The target was a putative pterin-4-alpha-carbinolamine dehydratase from Laribacter.

Target sequence: MNPLVHQHCQTSAPPLTAADIHTLSLLVPAWKTDTGSLVRTFDFADYAATMAFAGAISWLAVRENHHPDLGIHFNRVVVHYSTHDAGGLTRNDFVCAAKLDLLYLL

Starting nanobody, numbered sequentially along the chain: EVQLVESGGRLVRTGGSLRLSCAASGSTSDLTVVGWFRQAPGKEREVVALISLEDGDAWHADFVKGRFTISRDNAKNTVYLQMNSLKPEDTAVYYCAALDEDEEKAYWGQGTQVTVSS

Predicted starting complex, target first:
């Protein structure tokens, strides 16, 4: 059970320590973490499925008021979360990553 | 455990309307998002619309915008898909699915057949 899926992005989240990033990364193991971002590639059978998922990402981003950078390809979406105002990763990045993992189950 | 039961699928003529229902029963308190999906013969299943059970905010795939509307009735634990201006391309088995955030899994209904004749 991932506790992040019960949370919501906050308007002003503080930057995370390296220890916090390590701990939160365990809750989103499919995402690659580095000093400035969370990245995951989502794969699909065709372009229609790819674009539908991009639409779902947009829906989540508006609802949480926290937006990823997207690399959209014909059969995959590369999603990057970071918090530019904080200069790196915040809890919001991890909350949104966990929710997107949940949406991908559909 | 959650059970989802779709109903309302039938044969309709092009230009017609149809309303599908997805009734949820069991341990429904942790359901967060419900969606309608469809699968036509020989094609992959595709998302039609999503709705948040928290606030009723909805998303619709571009190919159905202006024609289909997802909605909910929390008192009845039911989600609907209103389908207007139906086309033969809308012929498919329609499934509802619900995300359970605590179990981190999706529940699926059995599907209901929609057939749109020319």
């Amino acid at each position: 059970m991932n506790p992040l899926v019960h949370q919501h992005c906050q308007t002003s989240a503080p930057p995370l320590t390296a220890a916090d990033i390590h701990t939160l990364s365990l809750l989103v193991p499919a995402w690659k973490t580095d000093t400035g971002s969370l990245v995951r590639t989502f794969d699909f059978a065709d372009y229609a499925a790819t674009m539908a998922f991009a639409g779902a990402i947009s829906w989540l981003a508006v609802r949480e008021n926290h937006h990823p950078d997207l690399g959209i390809h014909f059969n995959r979406v590369v999603v990057h979360y970071s918090t530019h105002d904080a200069g790196g990763l915040t809890r919001n990045d991890f909350v949104c990553a966990a929710k997107l993992d949940l949406l991908y189950l559909l | 455990e959650v059970q989802l039961v779709e109903s309302g699928g039938r044969l309709v003529r092009t230009g017609g309307s149809l309303r599908l229902s997805c009734a949820a029963s069991g341990s429904t308190s942790d359901l967060t998002v419900v969606g309608w999906f469809r699968q036509a013969p020989g094609k992959e299943r595709e998302v039609v619309a999503l709705i948040s059970l928290e606030d009723g905010d909805a998303w619709h795939a571009d190919f159905v915008k202006g024609r289909f509307t997802i909605s909910r009735d929390n008192a009845k634990n039911t989600v609907y898909l209103q389908m207007n201006s139906l086309k033969p391309e809308d012929t498919a088995v329609y499934y509802c699915a619900a995300l359970d955030e605590d179990e981190e899994k999706a529940y699926w209904g059995q599907g209901t057949q929609v057939t749109v004749s020319s």

All structures and binding outcomes here were predicted by computation, not measured in a laboratory.

With E54A/E104A, the binder was predicted to hold the target more loosely than the starting design, the first baseline. Glu54 in CDR2 had hydrogen-bonded to target His8, and Glu104 in CDR3 to the backbone of target Asn2. Alanine could make neither bond, and either loss may have mattered.

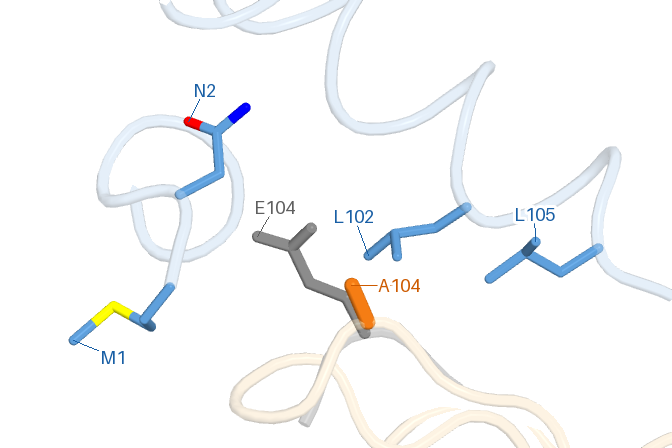
E104A beside target Met1, Asn2, Leu102 and Leu105, with the old side chain gray, the new one orange and target residues blue. The close-ups each come from a single predicted structure, whose polar contacts are dashed; a bond that most other predictions lack is treated as absent in the text.

If S52R was made in CDR2, binding was likely to be better, and this variant became the baseline. Ser52 had rested against target Trp59 and hydrogen-bonded to target Arg63. The longer arginine lay against both, perhaps offsetting the cost of two nearby positive charges. Binder Glu54 also gained a salt bridge to Arg63, while binder Asp57 lost one.

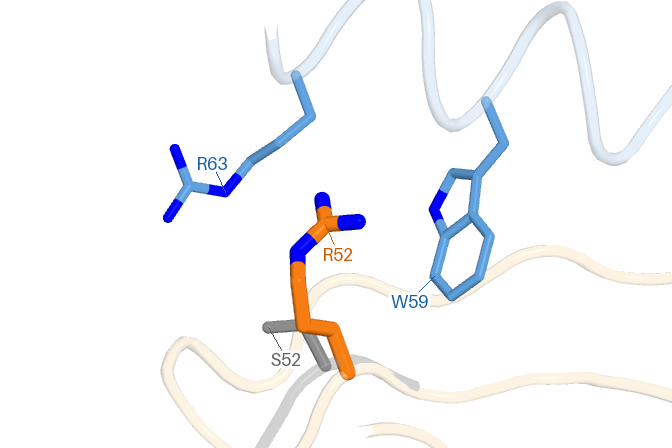
S52R beside target Trp59 and Arg63.

In the W59K variant, the modelled interaction was greatly weakened. The binder's own Trp59, in CDR2, had covered Ala52, Gly55 and Trp59 on a target helix. Lysine lost Ala52, the binder shifted, and its Arg52 and Asp55 lost their contacts with target Arg63. A thin, charged chain was probably a poor substitute for a broad ring.

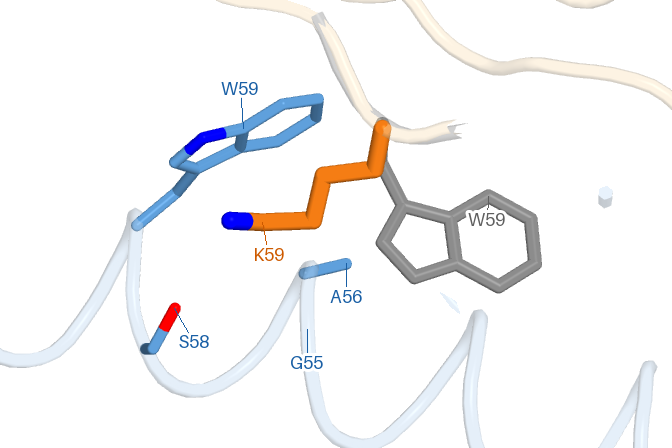
W59K near target Gly55 and Trp59, with the old binder laid onto the new pose.

Carrying E101L/D102S in CDR3, the binder was expected to bind far worse than the baseline. Both acidic residues had hydrogen-bonded to target His6, and both bonds disappeared. Leucine still met target Val5 and His6 but lost Leu102, while serine only grazed target Met1. The effects of the two replacements could not be separated.

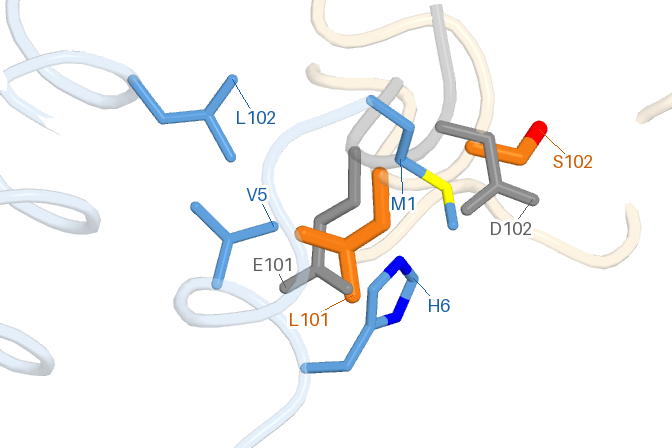
E101L/D102S with target Met1, Val5, His6 and Leu102.

In terms of predicted binding, W59I/K105V/A106Y made the binder far inferior to the baseline. It could not be placed reliably on the target, so its new contacts were unknown. Losing the binder's tryptophan was a plausible cause, though the CDR3 replacements, at positions that had only brushed the target's last two leucines, could have contributed.

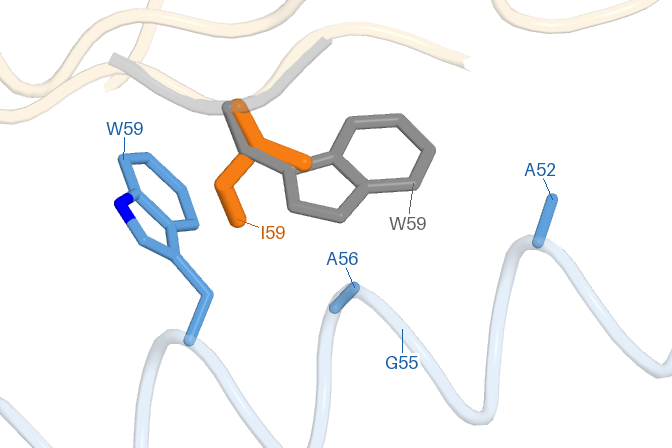
W59I near target Ala52, Gly55 and Trp59, with the variant laid onto the baseline pose.

As for L50Y/D55E in CDR2, the predicted hold on the target was looser. Tyrosine kept Leu50's contact with target Trp59 and also reached target Leu106. Glu55, however, touched target Arg63 without the salt bridge Asp55 had made, and binder Glu54 lost its bridge too. Those losses may have outweighed the added packing.

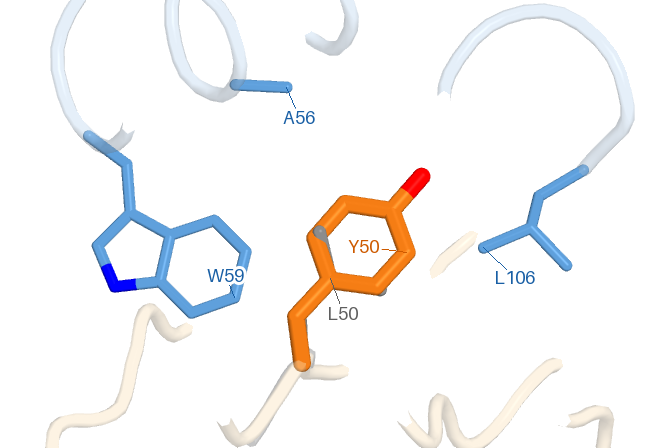
L50Y with target Ala56, Trp59 and Leu106.

If R52D/L99V was introduced, binding was expected to be comparable, and the baseline stayed. Asp52 formed a salt bridge with target Arg63, while binder Glu54 lost its own. In CDR3, the shorter Val99 kept target Leu102 and Leu106 but gave up Leu103, which binder Val33 picked up. The gains and losses may have cancelled.

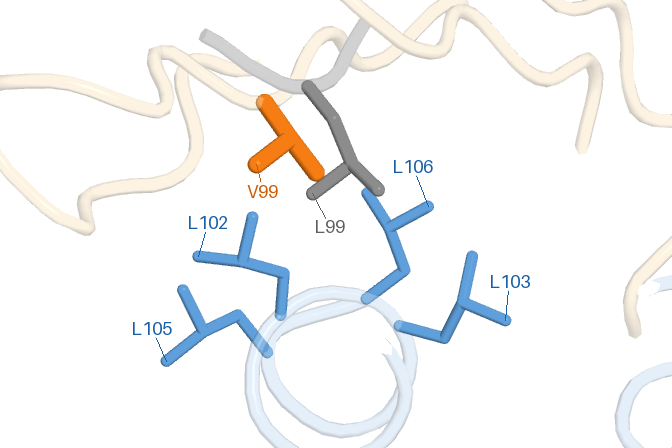
L99V among target Leu102, Leu103, Leu105 and Leu106.

In the W59V variant, the computed interaction was much weaker. Valine touched target Ala52 and Trp59 but not Gly55, and binder Arg52 and Asp55 again lost their contacts with target Arg63. Hydrophobicity alone seemed insufficient: glycine leaves a helix's backbone exposed, and a large, flat ring can cover such a patch.

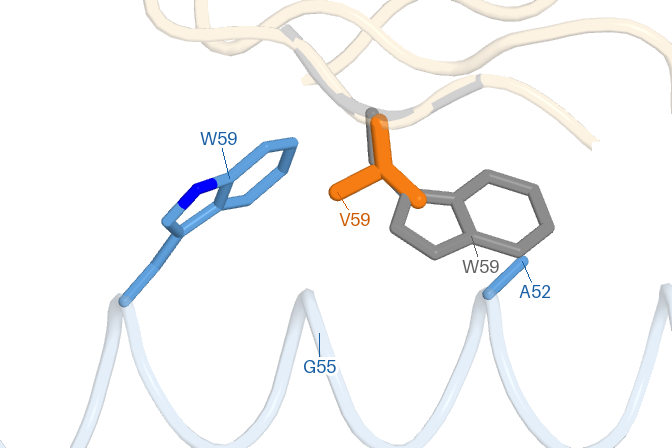
W59V near target Ala52, Gly55 and Trp59, with the old binder laid onto the new pose.

Carrying T32S/V33I/D102Y, the binder was predicted to bind better, and all three replacements joined the baseline. In CDR1, Ser32 gained a faint contact with target Leu102, and Ile33 sat against target Trp59 as valine had. In CDR3, Tyr102 gave up the hydrogen bond to target His6 and skimmed Met1. Isoleucine's extra carbon may have improved the fit, but the contacts offered no clear explanation.

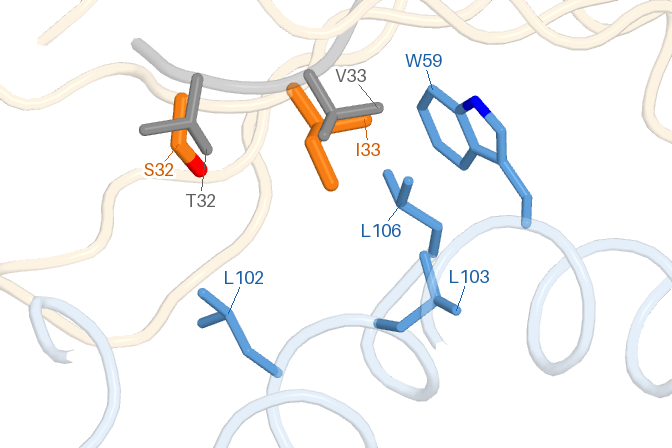
T32S/V33I with target Trp59, Leu102, Leu103 and Leu106.

For binding the target, S32A/I33S was predicted to leave the binder far inferior to that new baseline. Ala32 made no lasting contact, and Ser33 hardly reached target Trp59. The likelier cause was putting a small polar side chain where a hydrophobic one had met the ring, although neither replacement was tried alone.

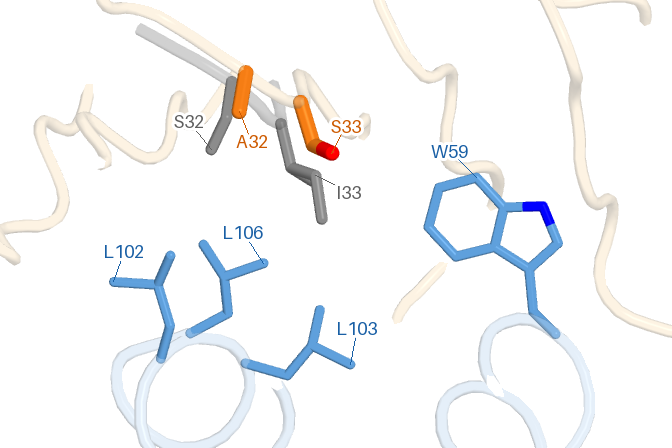
S32A/I33S with target Trp59, Leu102, Leu103 and Leu106.

With D57S in CDR2, the modelled binder held the target about as tightly as the baseline, which was kept. Aspartate's hydrogen bond to target Trp59 gave way to simple packing by serine, suggesting that this position did not need a negative charge.

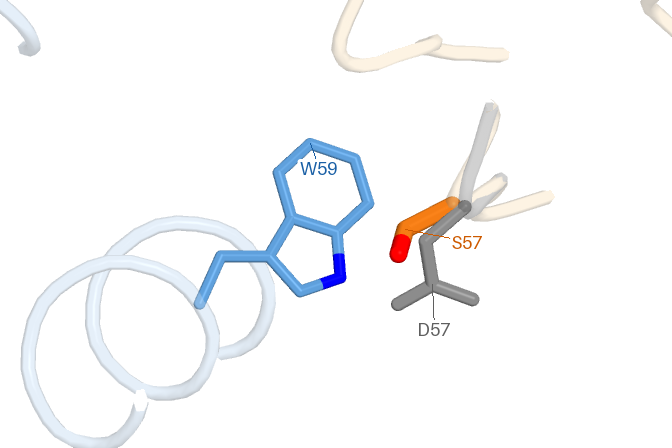
D57S beside target Trp59, with the old binder laid onto the new pose.

If D57S/E101K was made, binding was expected to be better, and the pair was carried forward. This time Ser57 kept the hydrogen bond to target Trp59. Lys101 lay against target His6, without glutamate's hydrogen bond to it or contacts with target Val5 and Leu102. Since D57S alone had been neutral, the lysine probably supplied the gain, at least alongside Ser57, though its sparser contacts did not explain why.

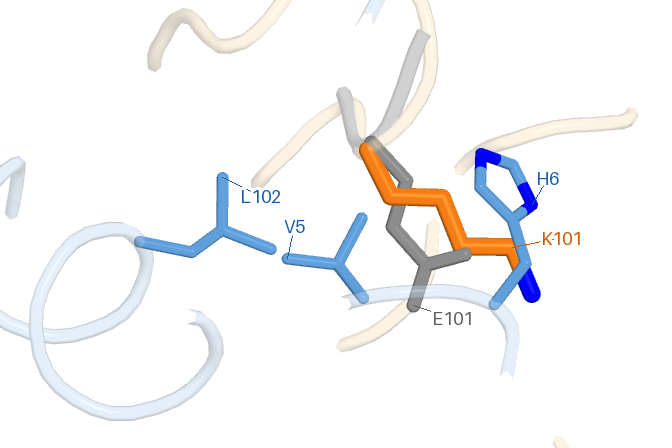
E101K with target Val5, His6 and Leu102.

In the D55E variant, the predicted interaction was sharply weakened. Glutamate still formed a salt bridge with target Arg63, but binder Leu99 lost target Leu103, and binder Glu104 lost a hydrogen bond to the backbone of target Met1. Accommodating one extra methylene may have disturbed the fit elsewhere, even with the charge unchanged.

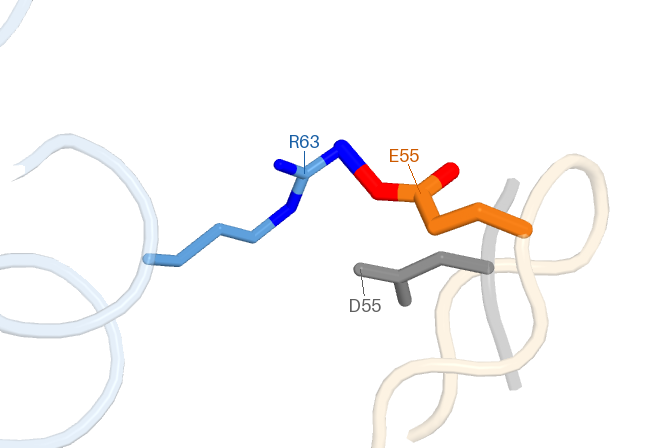
D55E beside target Arg63.

Carrying L50H/A58V/K105N, the binder was computed to bind far worse than the baseline. No dependable arrangement of the complex emerged. Binder Leu50 had pressed against target Trp59, whereas binder Ala58 and Lys105 had made only glancing contacts. That made the more polar histidine a reasonable but unproven suspect.

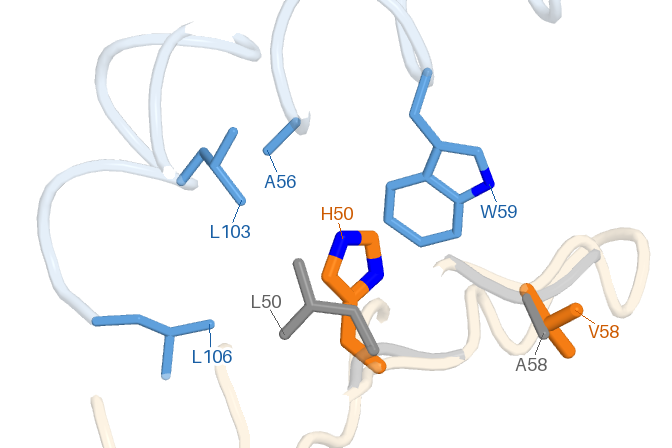
L50H/A58V near target Ala56, Trp59 and Leu106, with the variant laid onto the baseline pose.

In terms of expected binding, L50F/D55Q/E104Q made the binder far inferior, and its position on the target was uncertain. The variant put a bulkier group next to target Trp59, removed a charge that had paired with target Arg63, and neutralized the glutamate that had bonded to the backbone of target Met1 and Asn2. Any of these could have been costly.

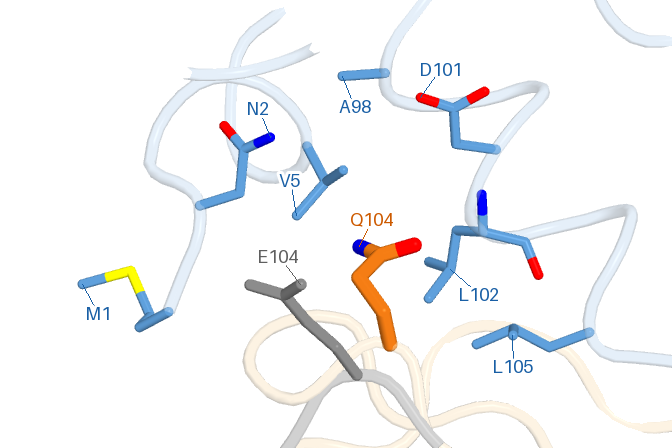
E104Q near target Met1, Asn2 and Val5, with the variant laid onto the baseline pose.

As for I33L/S57P, the binder was predicted to hold the target far more loosely, with no trustworthy structure to show why. Both old residues had contacted target Trp59. Leucine branches differently from isoleucine, while proline lacks serine's hydroxyl and restricts the backbone, so either might have spoiled the fit around that ring.

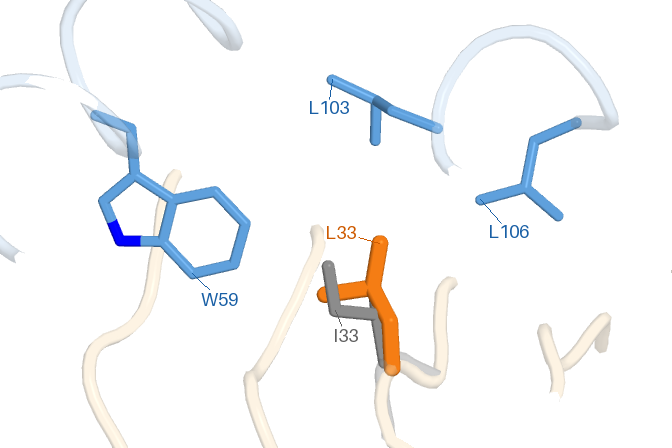
I33L near target Trp59, Leu103 and Leu106, with the variant laid onto the baseline pose.

If R52D/K101E was made, binding was expected to be poorer. Asp52 again took a salt bridge to target Arg63 as binder Glu54 lost one. Glu101 regained target Val5, Leu102 and the hydrogen bond to His6. These attractive-looking contacts did not account for the decline, which was nevertheless consistent with the earlier preference for Lys101.

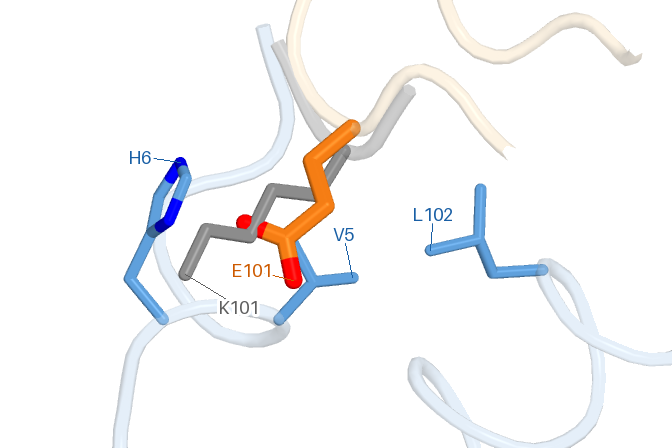
K101E with target Val5, His6 and Leu102.

The best design overall carried T32S/V33I/S52R/D57S/E101K/D102Y. It had a confidently modelled interface and was predicted to bind far better than the start.

Final sequence: EVQLVESGGRLVRTGGSLRLSCAASGSTSDLSIVGWFRQAPGKEREVVALIRLEDGSAWHADFVKGRFTISRDNAKNTVYLQMNSLKPEDTAVYYCAALDKYEEKAYWGQGTQVTVSS

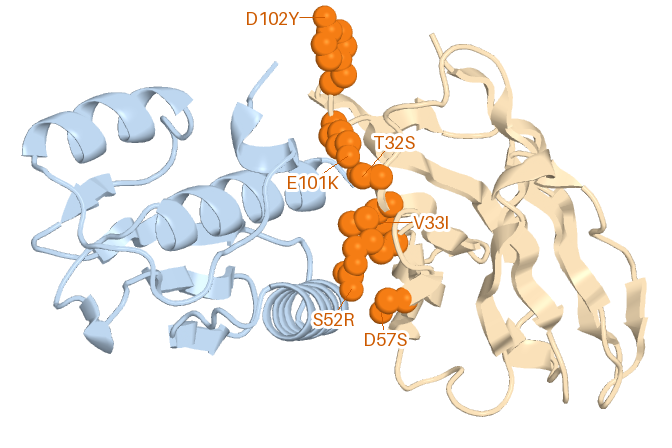
The final complex, with the target pale blue, the binder pale orange and side chains that differ from the start as orange spheres.

Overall, the predictions favored a binder that surrounded target Trp59 with well-fitted hydrophobic side chains: its own Trp59 above all, supported by Ile33 and Leu50, with a small polar residue at 57. At target Arg63, they favored a short acid, Asp55, accompanied by Glu54 and Arg52. Binder Leu99, Ala106 and the framework's Phe37 and Trp108 covered the target's C-terminal leucines, although those two aromatics were never varied. Near the target's N-terminus, the preferred binder had Glu104 bonding to the backbone, Lys101 against His6 and Tyr102 against Met1.

The clearest things to avoid, by these predictions, were a smaller, nonaromatic residue at binder position 59 and a longer acid at 55. Variants with several replacements also argued, less directly, against serine or leucine at 33, rings at 50, proline at 57, leucine at 101 together with serine at 102, and removing the acids at 54 and 104.